Side-chain swaps in an antibody Fv against a euryarchaeal DNA-binding protein

The target, a DNA-binding protein from Euryarchaeota or possibly one domain of it: MKREVIIDTNGLMIPGQFGIDIFMELKRLGFDSYVVPRASVRELEKISTQGRGRDSTAAKIALSLLDRCTIVEKEGFADDVIMELATSKEDTVLTSDVELKKRLCSKGVSIVQLRERTHLSL

The starting Fv: VH: QVQLVQSGAEVKKPGESVKVSCKASGYNFPMFLIHWVRQAPGQGLEWMGWIFPYTSLKQYNEKFKGRVTITADKSTSTAYMELSSLRSEDTAVYYCARFREGLDYWGQGTTVTVSS VL: DIQMTQSPSSLSASVGDRVTITCKASQNVDDYLAWYQQKPGKAPKLLISSATSLHSGVPSRFSGSGSGTDFTLTISSLQPEDFATYFCQQDADEPLTFGQGTKVEIK

Structure prediction before any mutation:
Amino acid sequence: MKREVIIDTNGLMIPGQFGIDIFMELKRLGFDSYVVPRASVRELEKISTQGRGRDSTAAKIALSLLDRCTIVEKEGFADDVIMELATSKEDTVLTSDVELKKRLCSKGVSIVQLRERTHLSL
Amino acid sequence: QVQLVQSGAEVKKPGESVKVSCKASGYNFPMFLIHWVRQAPGQGLEWMGWIFPYTSLKQYNEKFKGRVTITADKSTSTAYMELSSLRSEDTAVYYCARFREGLDYWGQGTTVTVSS
Amino acid sequence: DIQMTQSPSSLSASVGDRVTITCKASQNVDDYLAWYQQKPGKAPKLLISSATSLHSGVPSRFSGSGSGTDFTLTISSLQPEDFATYFCQQDADEPLTFGQGTKVEIK
């Protein structure tokens, strides 16, 4: 069972923001391959240096977790790259971004979401 | 269940160092922040810093930077806090705590007494 | 640094009373606020996270409200085991800071 999930910028910040082992949660949901766009890495680098303390800290923790992920080198803004990578119900994205969720749902893409700041669910 | 067990009480003289251990069990230790918080007698709580054991990324309260060292050993699921150049005002109970949407589990505390 | 100021510093109450404790932050902390209970000689216990979220195993008589700078912990019907000191804590910005505490005593 080799199921991939695409993780947006804010998805990787969850461990630092809320103290959640997202990889354990994603594994529980059946995912064992974690994909991050290069653009999301660049966004995390910016937040780590320019964000408010909690967000800066969460971004630093997120960057330190990238060895658990496969980075995709597609050009473009992070949301656009995610929309290019996720095209059908066979694709899954971890995101909390309301507008990105709407765009992905309109294509039938599966969404993993943080619930109650305690766990992930489909 | 989740448990954090700290090392025993310490009596120190000014200028010495103390190293407090915090052994975690019941969860995936490397993937959760460990915070260190102290409480002087009859006083409130004071945050000292945190460590992310998976990568040893850490942050200190600037008040203690230069005197505090926080480390973790993933193989033993143990976090450590070392405070150097001790002063009498460092007399306190030192706690480790796990971060999971708040500090949800705390060690029992380690009393450190610094006296001449 | 964000200062957290609790009111009152202490109060006396009877079993069955409704108790209200307030916490004021010197700057906006959004909902990044937690409440802890501490009994003498013991570590603090988490009651409320994210201003309003009841931690697992905490009795439903505890509730939290507020956002931004003004927060309240309410105990709807005080029980004998609730006589303790209560602390608020913000984690919106470092250093993380705690309120000075509110001691709830038997009347």
């Amino acid at each position: 069972m080799k199921r991939e999930v695409i993780i947006d910028t804010n998805g990787l910040m969850i461990p630092g923001q809320f103290g959640i082992d997202i990889f354990m949660e994603l594994k529980r949901l059946g995912f064992d391959s974690y994909v991050v766009p290069r653009a999301s890495v660049r966004e995390l680098e910016k937040i780590s240096t320019q964000g408010r303390g909690r967000d800066s800290t969460a971004a630093k923790i997120a960057l330190s977790l990238l060895d658990r992920c496969t980075i995709v080198e597609k050009e473009g803004f992070a949301d656009d790259v995610i929309m290019e990578l996720a095209t059908s119900k066979e694709d899954t994205v971890l995101t909390s971004d309301v507008e990105l969720k709407k765009r992905l749902c309109s294509k039938g893409v599966s969404i993993v979401q943080l619930r109650e700041r305690t766990h992930l669910s489909l | 269940q989740v448990q954090l067990v700290q090392s025993g009480a310490e009596v120190k003289k000014p200028g010495e160092s103390v190293k407090v251990s915090c052994k975690a069990s019941g969860y995936n230790f490397p993937m959760f922040l460990i915070h260190w918080v102290r409480q002087a007698p009859g006083q409130g709580l004071e945050w000292m810093g945190w460590i992310f054991p998976y990568t040893s990324l850490k942050q200190y309260n600037e008040k203690f930077k230069g005197r505090v060292t926080i480390t973790a050993d993933k193989s033993t699921s143990t976090a450590y806090m070392e405070l150097s150049s001790l002063r009498s005002e460092d007399t306190a109970v030192y706690y480790c705590a796990r971060f999971r949407e708040g500090l949800d589990y705390w060690g029992q505390g380690t009393t450190v007494t610094v006296s001449s | 640094d964000i200062q957290m100021t609790q009111s009152p510093s202490s109060l006396s109450a009877s079993v069955g009373d409704r108790v209200t404790i307030t916490c004021k932050a010197s700057q906006n902390v959004d909902d990044y606020l937690a409440w802890y209970q501490q009994k003498p000689g013991k570590a603090p216990k988490l009651l409320i996270s994210s201003a309003t979220s009841l931690h697992s195993g905490v009795p439903s008589r505890f509730s939290g409200s507020g956002s931004g700078t003004d927060f309240t912990l309410t105990i709807s019907s005080l029980q004998p085991e609730d006589f303790a000191t209560y602390f608020c804590q913000q984690d919106a910005d470092e250093p993380l800071t705690f309120g000075q505490g509110t001691k709830v005593e038997i009347k």

The site combined helical residues (Pro15, Gln17, Phe18, Arg54, Thr57, Lys60, Ile61, Ser64, Leu65, Arg68) with loop residues (Gly19, Ile20, Asp21, Arg52, Gly53). Binder residues are marked VH or VL and numbered sequentially along each chain; unmarked residues are the target's. All structures and binding effects were computed, not measured, and may be mistaken.

Round 1 changed VL Ala92 to Thr in CDR-L3, where the alanine made a backbone hydrogen bond with Arg54. Introducing Thr was predicted to raise binding. It kept that bond and also rested against Arg52, so the gain probably came from the larger side chain reaching the target's loop. This became the best design so far.

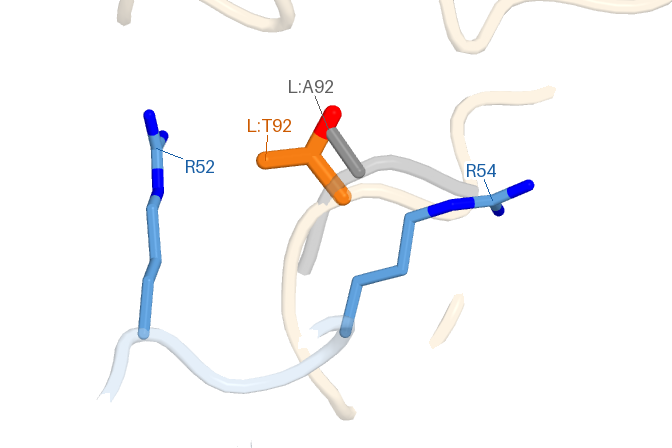
VL Ala92 to Thr near Arg52 and Arg54, with the old side chain gray, the new one orange and target residues blue. Here and below, any dashes link polar atoms that lie close in one sampled model; some don't hold up in repeat predictions, and the text doesn't count them.

Round 2 changed VL Tyr32 to Glu in CDR-L1, where the ring lay against Arg54. Our model suggested that this hindered recognition, and it was dropped. The glutamate still touched Arg54 but formed no salt bridge, and VL Asp91 lost its backbone hydrogen bond to that arginine. A flat ring probably suited this spot better than an unpaired charge.

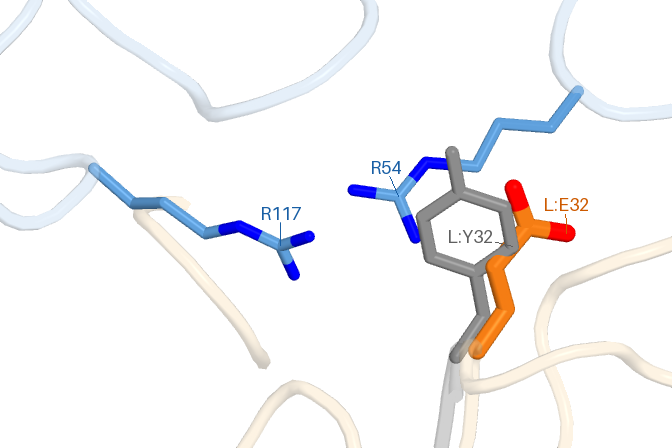
VL Tyr32 to Glu, with Arg54 and Arg117.

Round 3 changed VH Leu33 to Val in CDR-H1, shortening a side chain that met Ile61. Swapping in Val was expected to leave an about equally good binder, and Leu stayed. Valine only grazed Ile61, and the VL Asp91 backbone bond vanished again, suggesting that neither contact was essential.

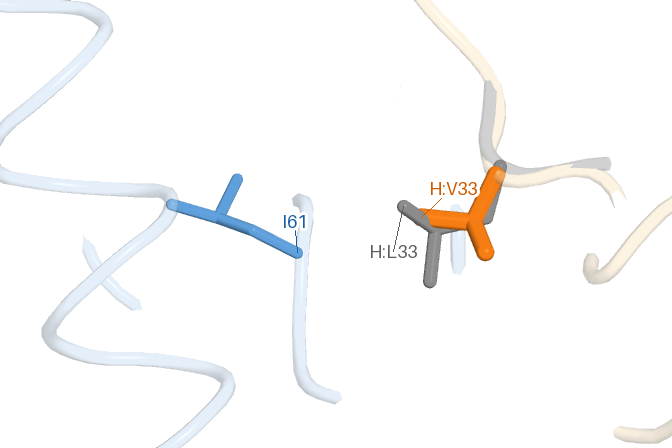
VL-paired VH Leu33 to Val, beside Ile61.

Round 4 changed VH Tyr54 to Glu in CDR-H2. The tyrosine lay across Leu65, Asp67 and Arg68 and hydrogen-bonded to Asp67. In the prediction, the variant engaged the target less strongly than the best design so far, and it was set aside. Glu made a salt bridge with Arg68, and others appeared elsewhere, but these apparently did not repay the loss of the ring's broad contact. VH Phe32 also left Asp21, and VH Phe99 left Gly19.

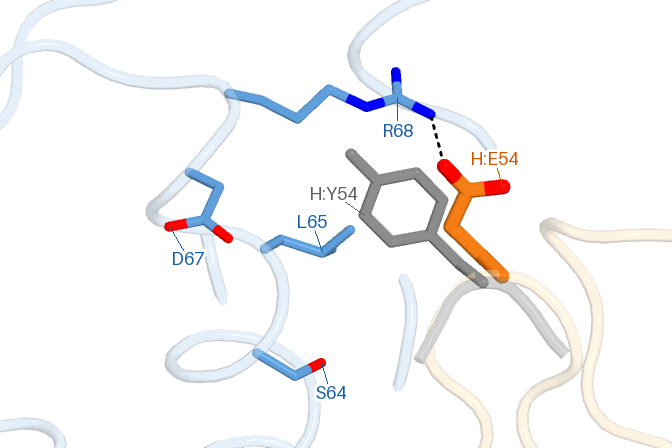
VH Tyr54 to Glu, with Ser64, Leu65, Asp67 and Arg68.

Round 5 combined VH Tyr54 to Gly with VH Phe99 to Tyr, the latter in CDR-H3 against Gln17, Phe18 and Gly19. For this binder, the pair was predicted to hinder binding and was not kept. Glycine made no lasting contact, and the new tyrosine sat against Arg54 instead. Both rings' original contacts were gone, so either swap could have been responsible.

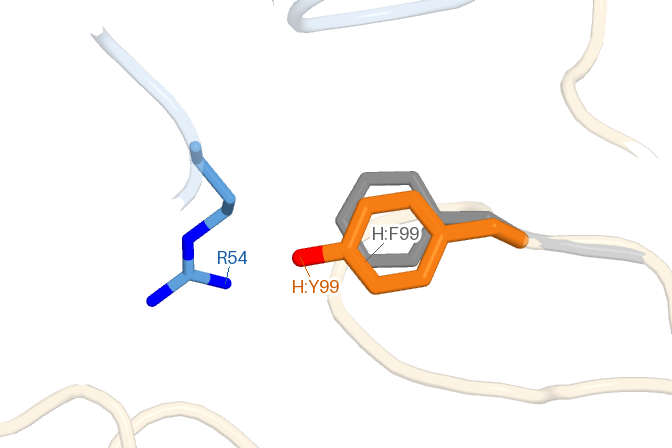
VH Phe99 to Tyr near Arg54, with the old binder overlaid on the new pose.

Round 6 changed VL Tyr32 to Trp, enlarging the ring beside Arg54. Introducing Trp was predicted to leave binding about intact, so Tyr remained. The indole reached Phe18 and Arg117 as well as Arg54. Its tolerance fitted a preference for a ring here, though the extra contacts brought no clear benefit.

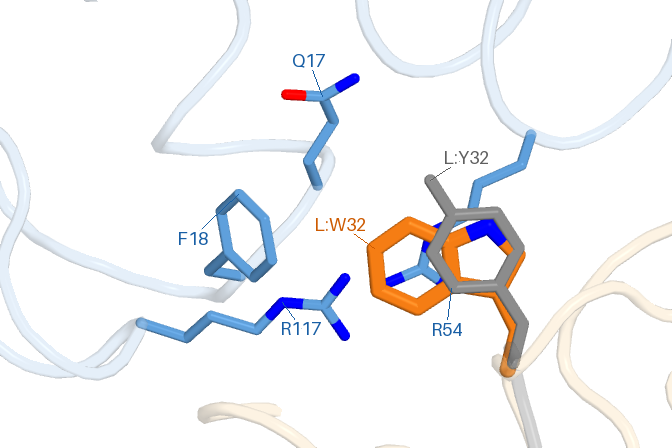
VL Tyr32 to Trp, with Gln17, Phe18, Arg54 and Arg117.

Round 7 paired VH Arg100 to Trp with VH Glu101 to Leu in CDR-H3. The arginine hydrogen-bonded to the Thr118 backbone, while the glutamate touched Arg117 and shared a backbone bond with Phe18. Our model suggested that the pair had little effect on recognition, and neither was retained. Trp only skimmed Phe18, Gly19, Ile20 and Thr118. Leu kept the glutamate's contacts and also leaned on Phe18, perhaps offsetting the lost Thr118 bond.

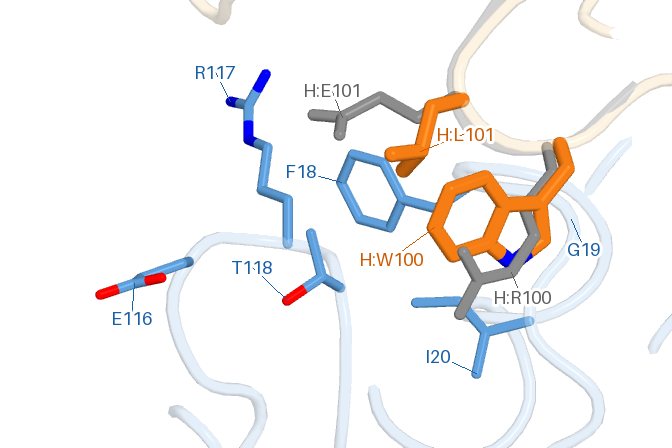
VH Arg100 to Trp and VH Glu101 to Leu, with Phe18, Gly19, Ile20, Arg117 and Thr118.

Round 8 combined VH Tyr54 to Glu with VH Arg100 to Phe, replacing the ring over Leu65, Asp67 and Arg68 and the side chain bonded to Thr118. Swapping in both was predicted to make a stronger binder, and this became the best design so far. The pose shifted. VH Phe100 settled against Phe18, and VH Glu54 formed a salt bridge with Arg68, although it came near the like-charged Asp21. VH Met31 traded Leu65 for Pro15 and Gly19, while VH Asn28 and VH Phe32 released Asp21. Since the glutamate alone had fared worse, the new aromatic contact was the likelier source of the gain, but the swaps may have worked together.

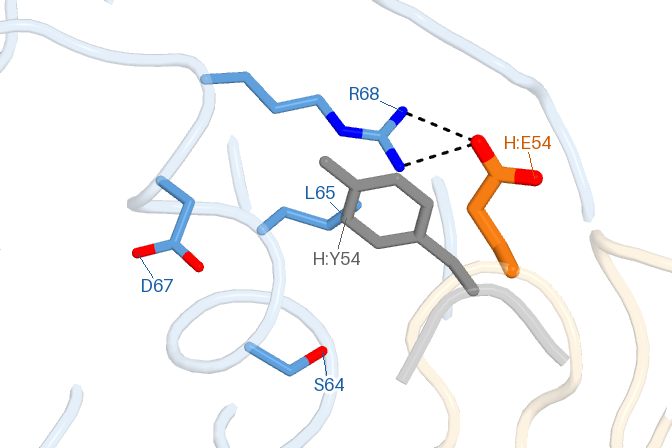
VH Tyr54 to Glu, shown with Ser64, Leu65, Asp67 and Arg68.

Round 9 changed VL Tyr32 to Phe at a ring that now lay against Arg52 and Gly53. The variant was modelled to engage the target about as strongly as the best design so far and was not adopted. Phe kept both contacts and added Arg54, which VH Glu101 no longer rested against. The hydroxyl seemed dispensable.

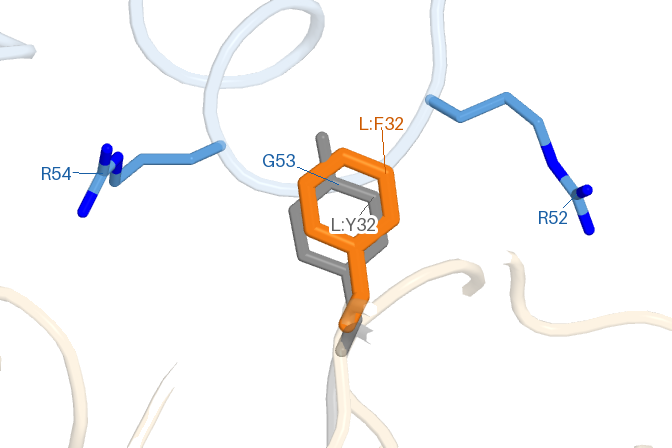
VL Tyr32 to Phe, with Arg52, Gly53 and Arg54.

Round 10 changed VH Phe100 to Gly, removing the ring that met Phe18. For this binder, the swap was predicted to hinder binding severely, and Phe stayed. Glycine merely brushed Arg54. New contacts from VH Leu33 to Ile61 and VH Phe52 to Leu65 did not compensate. The likely cost was leaving Phe18 uncovered, perhaps along with a more flexible loop.

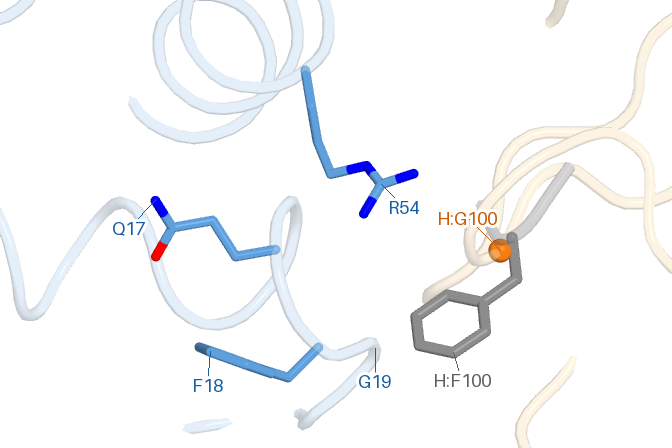
VH Phe100 to Gly, with Gln17, Phe18, Gly19 and Arg54.

Round 11 paired VH Glu54 to Tyr with VH Thr55 to Ser in CDR-H2. The glutamate bridged to Arg68, and the threonine hydrogen-bonded to Ser64 and touched Leu65. Introducing both was expected to leave binding roughly unchanged, and they were not carried forward. Tyr regained its original contacts, Ser kept the Ser64 bond, and the pose shifted, restoring earlier CDR-H1 contacts. With VH Phe100 present, the Arg68 salt bridge therefore appeared optional.

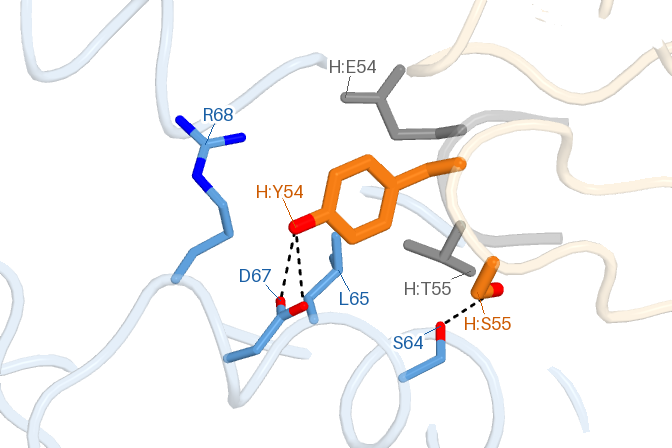
VH Glu54 to Tyr and VH Thr55 to Ser, with Ser64, Leu65, Asp67 and Arg68.

Round 12 changed VH Phe100 to Ser, putting a small polar group in place of the ring against Phe18. Our model suggested that this greatly hindered recognition, and it was discarded. Serine made only glancing contact with Gln17, Phe18 and Gly19. As serine is less flexible than glycine, the missing ring better explained the two results than loop flexibility did.

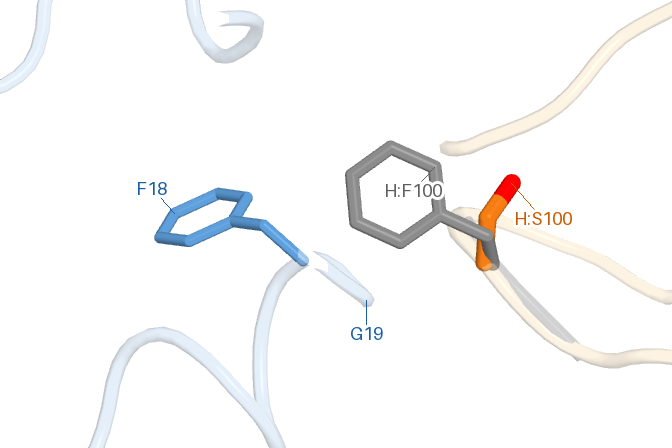
VH Phe100 to Ser near Phe18 and Gly19, with the old binder overlaid on the new pose.

Round 13 combined VH Phe52 to Tyr, at a CDR-H2 ring touching Ile61, with VH Thr55 to Ser beside Ser64 and Leu65. Swapping in both was predicted to give a comparable binder, so neither was kept. Tyr held Ile61 and reached Leu65, while Ser lost Leu65 but kept the Ser64 bond. These small changes may have cancelled.

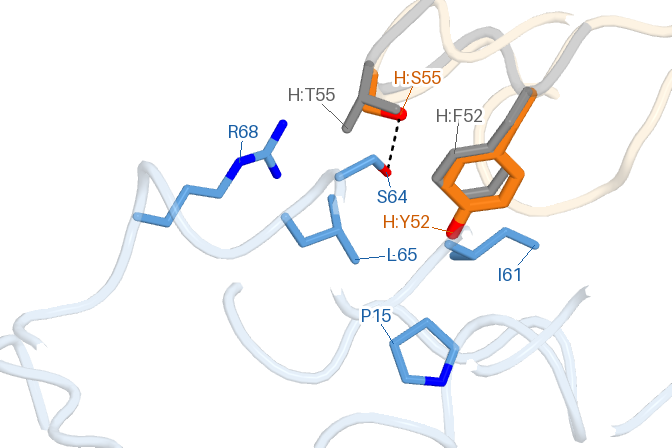
VH Phe52 to Tyr and VH Thr55 to Ser, with Pro15, Ile61, Ser64, Leu65 and Arg68.

Round 14 paired VH Gln59 to Trp, at a CDR-H2 residue scarcely reaching Lys60, with VH Phe100 to Gln opposite Phe18. The variant was computed to engage the target less strongly than the best design so far and was dropped. Trp lay against Lys60, which also gained a salt bridge from VL Glu94, but the new glutamine only grazed Gln17, Phe18 and Arg54. Losing the ring probably hurt again, though this round could not separate the swaps.

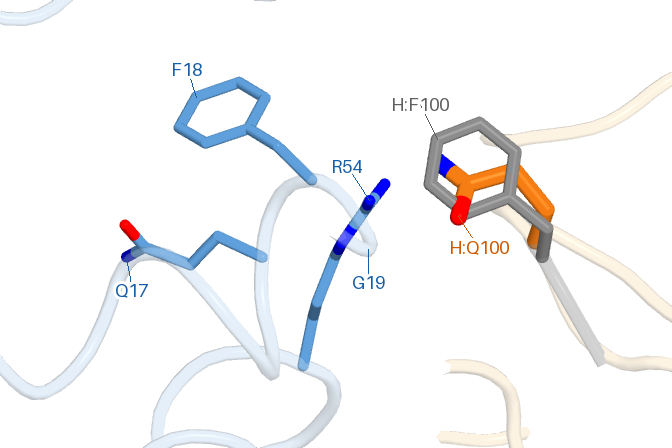
VH Phe100 to Gln, with Gln17, Phe18, Gly19 and Arg54.

Round 15 changed VL Asn28 to Tyr in CDR-L1, where the backbone hydrogen-bonded to Arg52. For this binder, the swap was predicted to be about binding-neutral, and Asn stayed. The bond persisted, as might be expected for a contact that did not use the side chain.

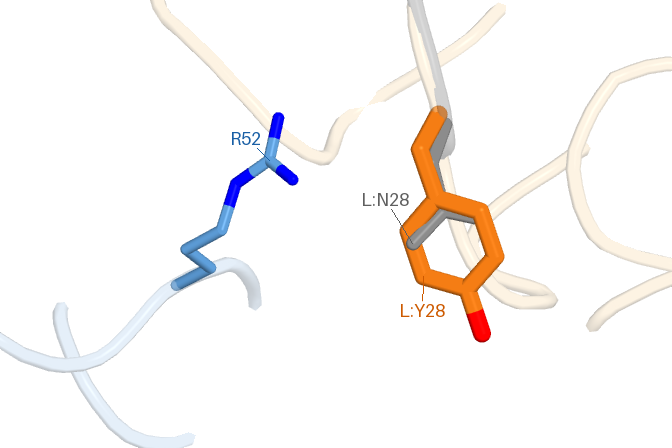
VL Asn28 to Tyr, beside Arg52.

The best design overall came from round 8 and carried VL Ala92 to Thr, VH Tyr54 to Glu and VH Arg100 to Phe. It was predicted to bind better than the start, with a confidently modelled interface.

Its sequence: VH: QVQLVQSGAEVKKPGESVKVSCKASGYNFPMFLIHWVRQAPGQGLEWMGWIFPETSLKQYNEKFKGRVTITADKSTSTAYMELSSLRSEDTAVYYCARFFEGLDYWGQGTTVTVSS VL: DIQMTQSPSSLSASVGDRVTITCKASQNVDDYLAWYQQKPGKAPKLLISSATSLHSGVPSRFSGSGSGTDFTLTISSLQPEDFATYFCQQDTDEPLTFGQGTKVEIK

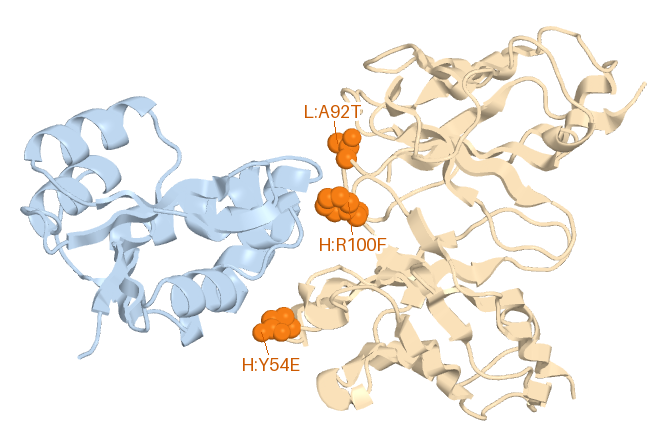
The final complex, with the target pale blue, the binder pale orange and side chains differing from the start as orange spheres.

Above all, the predictions favored Phe at VH 100, seated against Phe18. Gly and Ser there were very costly, and designs with Gln or Trp, each tried only alongside another swap, brought no gain. Along the stretch from Arg52 to Arg54, they favored Thr over Ala at VL 92 and an aromatic ring at VL 32. In the final model, VL Asp30 and VL Asp93 paired with Arg52 and VH Glu101 with Arg54, though these salt bridges were not tested directly.

On the helix from Thr57 to Arg68, VH Trp50, VH Phe52 and VH Leu57 supplied nonpolar contact, and a small hydroxyl side chain at VH 55 bonded to Ser64. Either Tyr or Glu appeared workable at VH 54 once VH Phe100 was present. The predictions argued against uncovering Phe18, and against trading a well-seated ring for an acid merely because an arginine lay nearby.